User: What surface does this minibinder cover on its target, a YokE-like PH domain-containing protein from Bacillaceae?

Target: MRTVEKWRNSLLSPCEHIIDEITATFEVKENFGITYKFGNMIATNKRLILYTKFPLFGLRETTVYHYEEIIRIDVVKSLFSFHNGVSVAVKLVNKGNTKLFLETIKLFSNHAPGIRNFQQSDRDVL

Starting binder: MSLKEQVSELLKEAEEKAKKTGKMPEFEKLKKSMEKALKEYSKSEDDYDDILGFLGAPLLQFIDSN

Expert: It covers strands bearing the target's Tyr36, Phe38 and Leu92, plus the loop from Pro55 to Phe57. The binder's third helix supplies most contacts, while the first meets the Leu92 strand and the second reaches the loop. All structures and effects here come from computation, not experiment.

User: What happens in the first round, with methionine in place of the binder's Leu60?

Expert: Leu60, in the third helix, rests against target Tyr36 and Lys91. Predicted affinity decreases, so the starting sequence remains the working design. Methionine also reaches target Leu92, but the binder's Gln6, Val7 and Leu10 lose contacts, suggesting that it crowds the first helix.

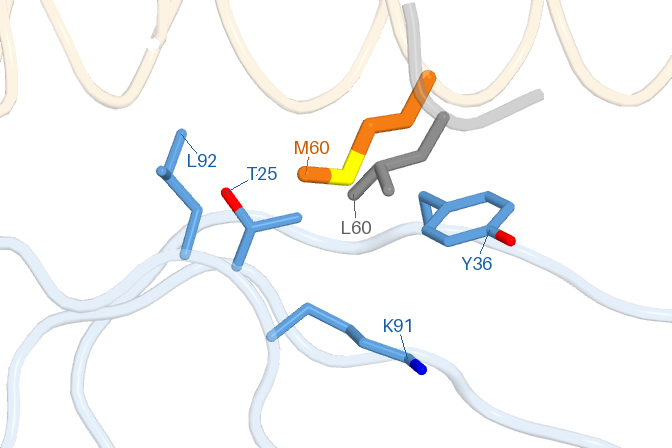
Methionine in place of Leu60 near target Tyr36, Lys91 and Leu92, with the old side chain gray, the new orange and target residues blue. The close-ups each come from a single predicted structure, whose polar contacts are dashed; only those that persist from model to model count as bonds in the text.

User: What about tryptophan in place of Leu3, isoleucine in place of Leu60 and leucine in place of Asp64?

Expert: Leu3 touches target Leu92 and Asn94, Leu60 meets Tyr36 and Lys91, and Asp64 lies against Tyr36 near the target's similarly charged Glu27. The combination ranks far worse. No reliable binding arrangement emerges, and no single swap can be blamed.

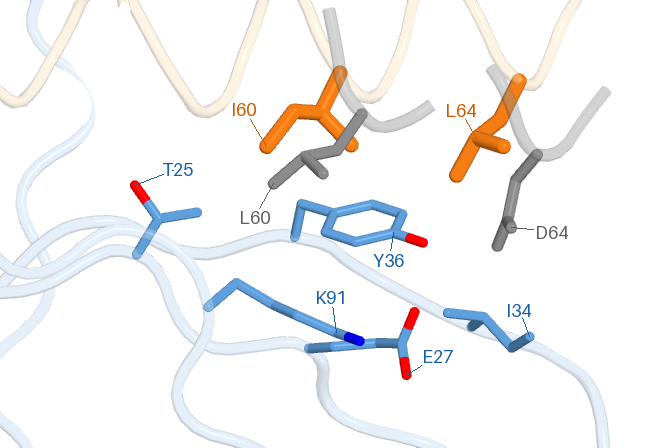
Isoleucine in place of Leu60 and leucine in place of Asp64, near target Glu27, Tyr36 and Lys91.

User: And proline in place of Asp47, isoleucine in place of Phe54 and leucine in place of Ala57?

Expert: In the third helix, Asp47 has no stable contact, Phe54 nestles among the target's Phe38 and Phe54 through Phe57, and Ala57 touches target Tyr36. This variant scores far below the working design. Its placement is uncertain; lost aromatic packing is one possible cause among several.

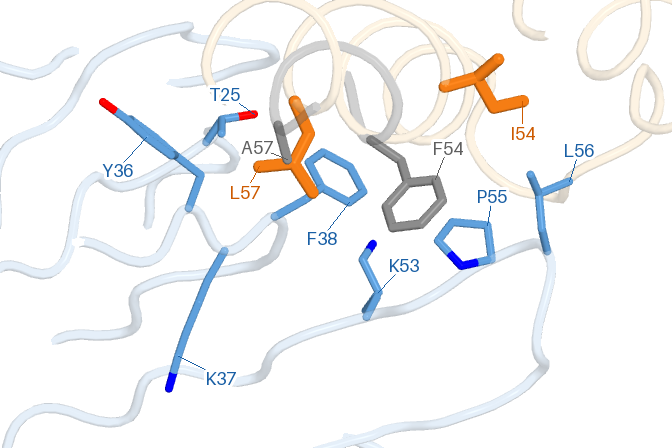
Isoleucine in place of Phe54 and leucine in place of Ala57, overlaid on the earlier pose near target Tyr36, Phe38 and Leu56.

User: How does isoleucine in place of Gln6 fare?

Expert: From the first helix, Gln6 touches target Leu92 and hydrogen-bonds to the Val93 backbone. The result is a predicted loss. Isoleucine only grazes Leu92 and the binder shifts, probably because a hydrocarbon side chain cannot supply that anchoring bond.

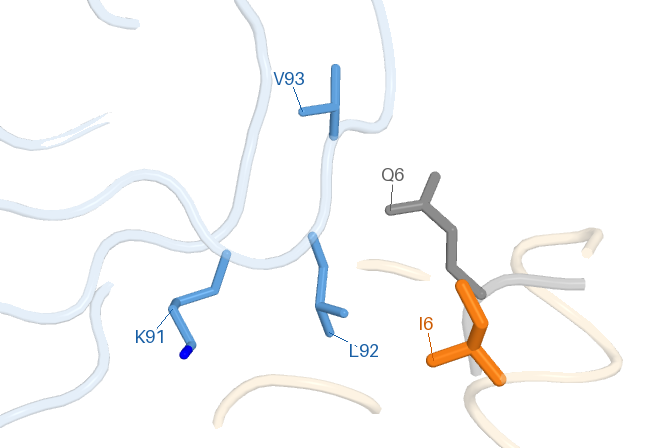
Isoleucine in place of Gln6, beside target Leu92 and Val93.

User: What does histidine in place of Tyr41 do?

Expert: Tyr41, in the second helix, leans on target Leu56 and hydrogen-bonds to the Pro55 backbone. Predicted affinity increases, and the swap joins the working design. Histidine keeps the Leu56 contact without the bond, while binder Asp64 no longer sits close to target Glu27. Reduced repulsion may help, though the local contacts do not explain the gain.

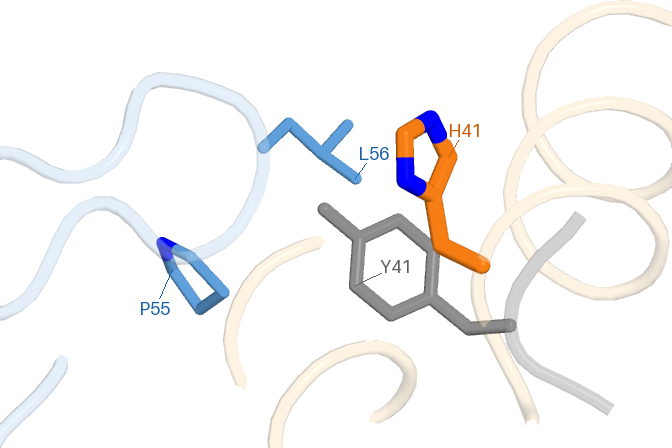
Histidine in place of Tyr41, beside target Pro55 and Leu56.

User: And histidine in place of Asp64?

Expert: Near the end of the third helix, Asp64 now only brushes target Ile34 and Tyr36. The swap ranks better and is carried forward. Histidine settles against Ile34, whose nonpolar surface probably suits a largely neutral ring better than a carboxylate.

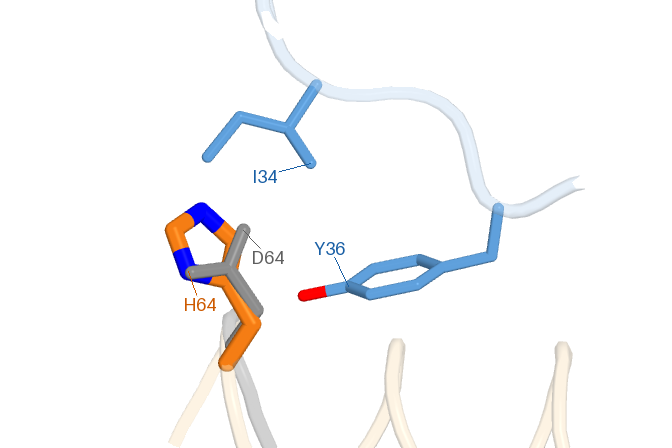
Histidine in place of Asp64, beside target Ile34 and Tyr36.

User: What follows from serine in place of Leu3?

Expert: Leu3 covers target Leu92 and Asn94 from the start of the first helix. Serine scores below the working design. It makes no lasting contact, the binder moves, and its Gln6 and Val7 lose their contacts too. Leucine may help seat this helix.

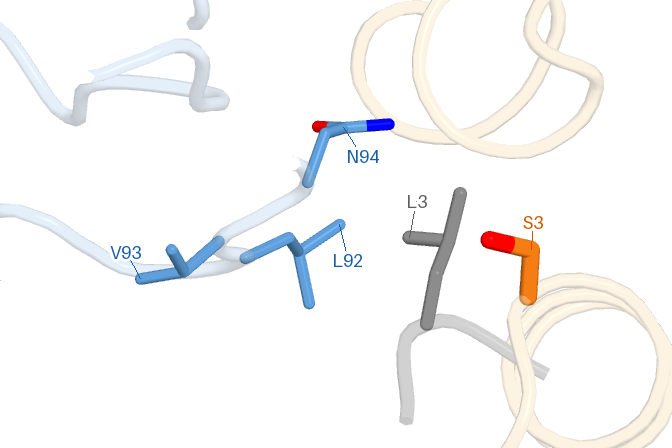
Serine in place of Leu3, near target Leu92 and Asn94.

User: How about phenylalanine in place of Leu60?

Expert: Leu60 currently touches target Thr25, Tyr36 and Lys91. Predicted affinity decreases sharply. The ring keeps those partners and adds Leu92, but binder Gln6, Val7 and His41 lose interactions. Its bulk may disturb the seating of the other two helices.

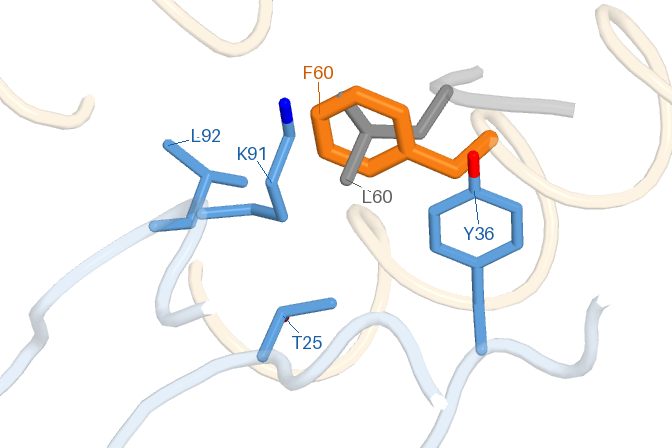
Phenylalanine in place of Leu60, among target Thr25, Tyr36, Lys91 and Leu92.

User: What about leucine in place of Ala37?

Expert: Ala37, in the second helix, lightly touches target Leu56. This round brings a large predicted loss. The binder cannot be placed reliably, so it is only an inference that leucine lacks room beside the loop.

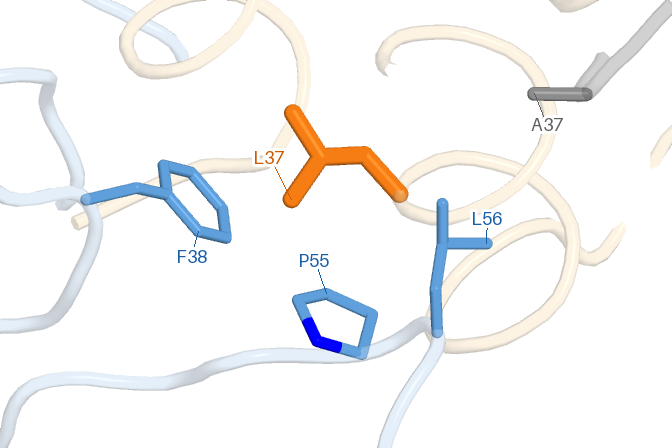
Leucine in place of Ala37, overlaid on the earlier pose near target Pro55 and Leu56.

User: And tyrosine in place of Leu60?

Expert: The leucine sits among target Thr25, Tyr36 and Lys91. Tyrosine ranks far worse. It loses Thr25, the binder shifts, and first-helix contacts with target Leu92 and Val93 fall away. A rigid ring seems a poor fit here.

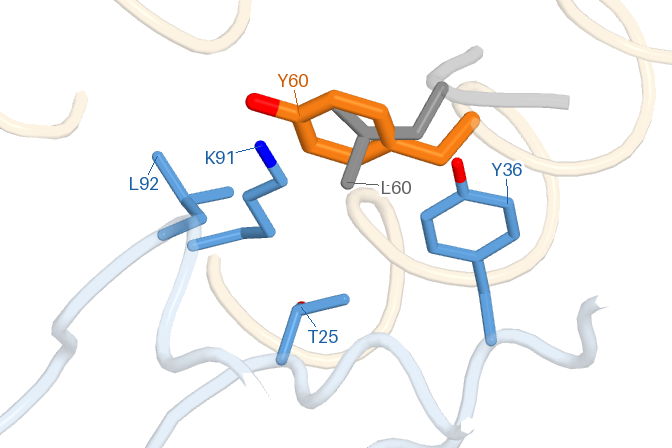
Tyrosine in place of Leu60, among target Thr25, Tyr36, Lys91 and Leu92.

User: What does serine in place of Leu60 give?

Expert: The same contacts with target Thr25, Tyr36 and Lys91 are involved. Serine scores far below the working design. It retains only Tyr36, and the binder is displaced. Since small and large replacements both lose, leucine's particular shape probably matters.

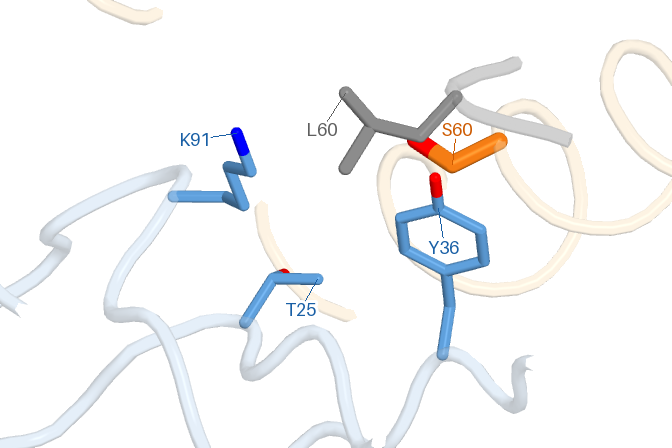
Serine in place of Leu60, near target Thr25, Tyr36 and Lys91.

User: What about asparagine in place of Gln6, glutamate in place of Leu10 and tyrosine in place of Phe54?

Expert: Gln6 and Leu10 meet target Leu92, Gln6 also bonds to Val93, and binder Phe54 sits between target Phe38 and the loop. Together the swaps cause a large predicted loss. Asparagine disengages and glutamate just skims Leu92. Tyrosine touches target Phe38, Lys53 and Pro55 but gives up target Phe54, Leu56 and Phe57. Added polarity may disrupt both hydrophobic patches, though the effects cannot be separated.

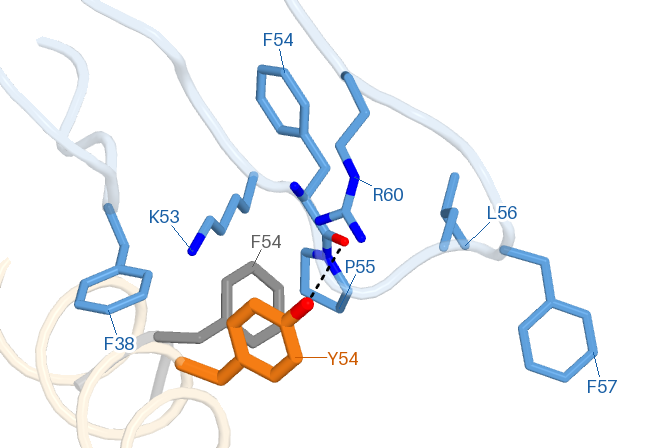
Tyrosine in place of binder Phe54, near target Phe38 and Lys53 through Phe57.

User: How does alanine in place of Gly56 fare?

Expert: Gly56, in the third helix, has only a glancing contact with target Leu92. Predicted affinity decreases. Alanine brushes target Thr25 and Leu92, while binder Gln6, Val7 and His41 lose interactions. Even a methyl group may alter how the helices sit.

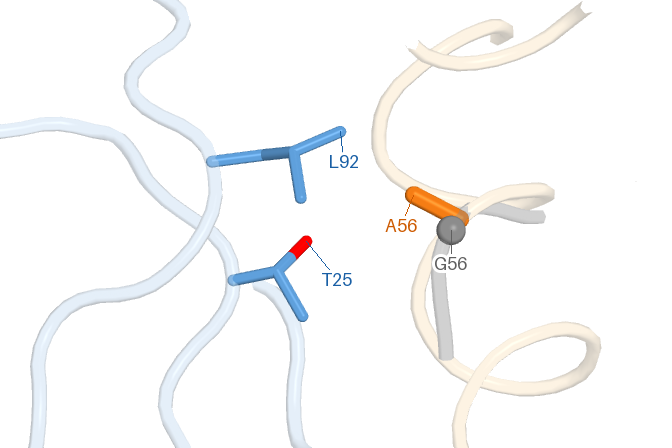
Alanine in place of Gly56, near target Thr25 and Leu92.

User: And serine in place of Gly53?

Expert: Gly53, in the same helix, hydrogen-bonds through its backbone to target Thr25. The variant ranks far worse. Serine keeps that bond, touches target Phe38 and bonds to Asn94, but binder Asp49 loses its own backbone bond to Asn94. The new side chain may intrude where the backbone approaches closely.

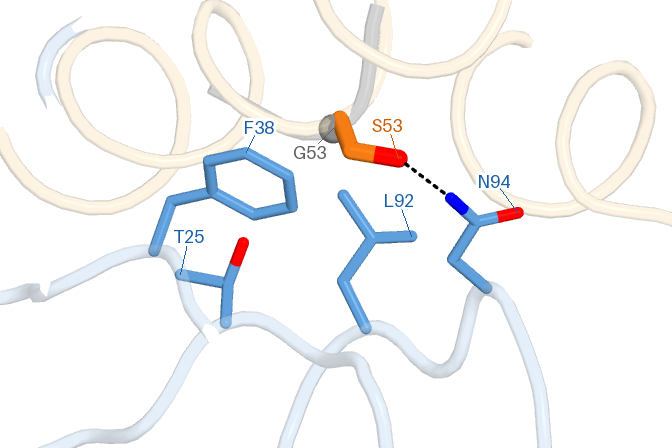
Serine in place of Gly53, near target Thr25, Phe38 and Asn94.

User: What about alanine in place of Tyr48, asparagine in place of Asp49 and valine in place of Ala57?

Expert: Along the third helix, Tyr48 has no persistent contact, Asp49 bonds through its backbone to target Asn94, and Ala57 touches target Tyr36. The result is a predicted gain, and all three enter the working design. Ala48 still has no stable partner, Asn49 keeps the bond, and Val57 reaches target Lys37 as well as Tyr36. Fuller packing could explain it, but this round alone cannot assign credit.

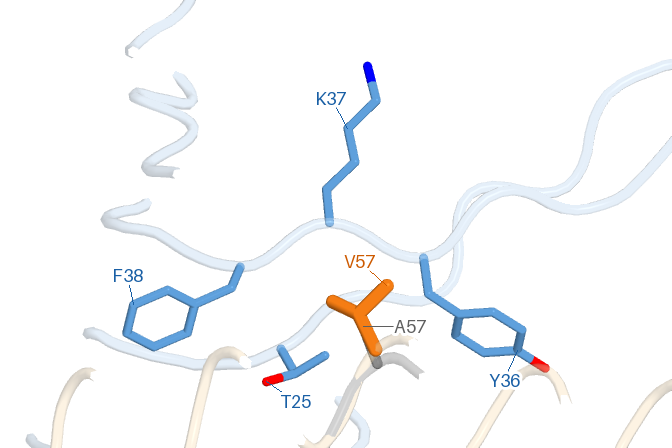
Valine in place of Ala57, beside target Tyr36 and Lys37.

User: What happens with alanine in place of Val57 alone?

Expert: Val57 lies against target Tyr36 and Lys37. The reversal scores far below the working design. Alanine keeps only Tyr36. With binder Ala48 and Asn49 unchanged, this isolates valine as important, probably because its branched side chain fills space against the strand.

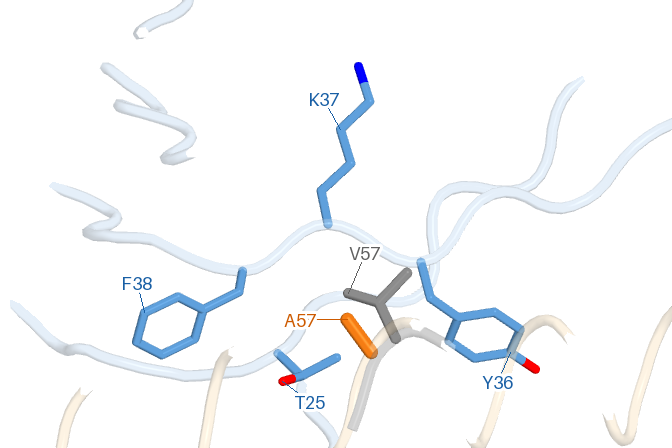
Alanine in place of Val57, beside target Tyr36 and Lys37.

User: And alanine in place of Ser33, alanine in place of Val57 and methionine in place of Leu60?

Expert: Ser33, in the second helix, has no regular target partner; Val57 meets target Tyr36 and Lys37, and Leu60 meets Tyr36 and Lys91. Predicted affinity decreases greatly. Ala33 grazes target Leu56, Ala57 loses Lys37, and Met60 adds target Leu92 as the other helices shed contacts. The latter two swaps each lose separately, so they plausibly contribute here.

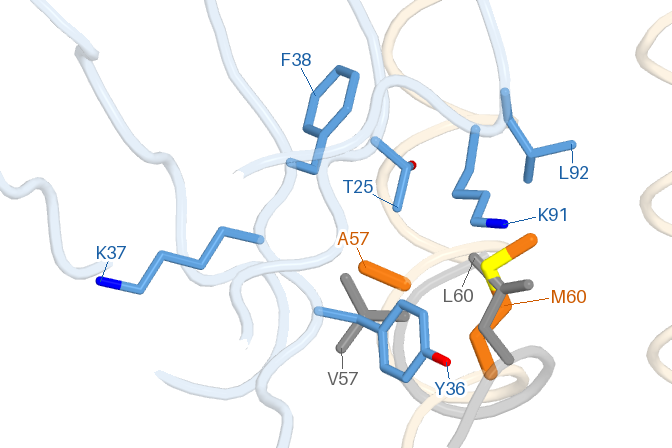
Methionine in place of Leu60 and alanine in place of Val57, near target Tyr36, Lys37, Lys91 and Leu92.

User: What does glutamine in place of Gly53 do?

Expert: Gly53 makes its backbone bond to target Thr25. Glutamine ranks far worse. It touches target Ala24 and Phe38 and bonds to Thr25 and the Leu92 backbone, but binder His41, Asn49 and Asp50 lose contacts. As with serine, accommodating a side chain seems to cost more than it returns.

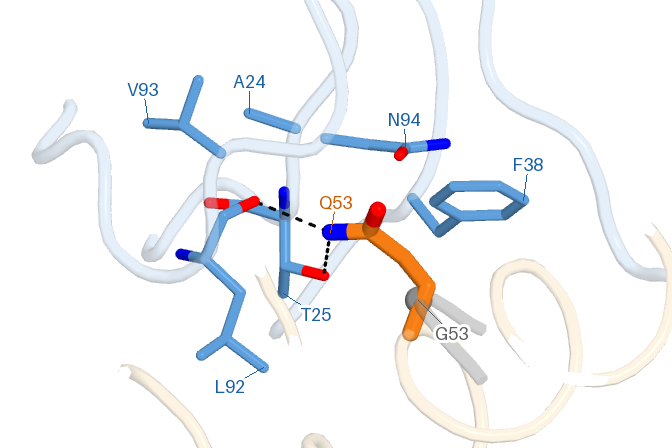
Glutamine in place of Gly53, near target Ala24, Thr25, Phe38 and Leu92.

User: Which design is best overall?

Expert: It is the working design carrying His41, Ala48, Asn49, Val57 and His64: MSLKEQVSELLKEAEEKAKKTGKMPEFEKLKKSMEKALKEHSKSEDDANDILGFLGVPLLQFIHSN

It ranks far better than the start, and its interface is confidently predicted.

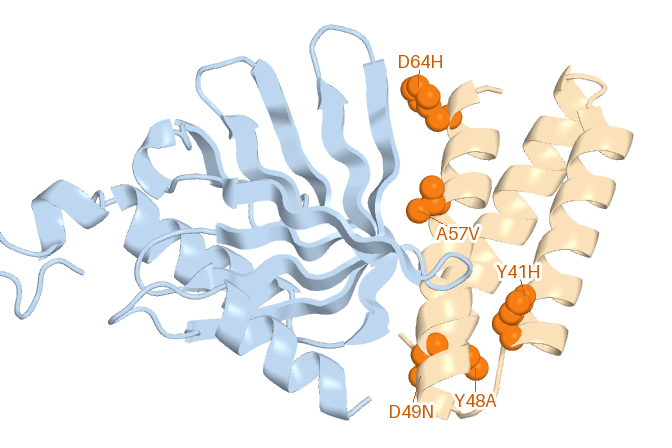
The final complex, with the target pale blue, the binder pale orange and side chains that differ from the start as orange spheres.

User: What does this target want from a binder?

Expert: The predictions favor a closely fitted third helix. That means phenylalanine at binder position 54 between target Phe38 and the loop, valine at 57 against target Tyr36 and Lys37, and leucine at 60 against Tyr36 and Lys91. Glycines at 53 and 56 appear to allow a close approach, with the backbones of binder residues 49 and 53 bonding to target Asn94 and Thr25.

Around that core, they favor histidine at 64 beside target Ile34, and histidine at 41 and a small alanine at 37 beside target Leu56. In the first helix, they favor leucine at 3, nonpolar side chains around target Leu92, and glutamine at 6 to bond with the target's Val93 backbone.

They disfavor side chains at the two glycine positions, extra bulk at 37, and aromatic, longer or small polar replacements at 60. New contacts deserve caution when they displace existing ones: binder Gln61 gains backbone bonds to the target in many lower-ranking variants, while the first helix loses part of its hold.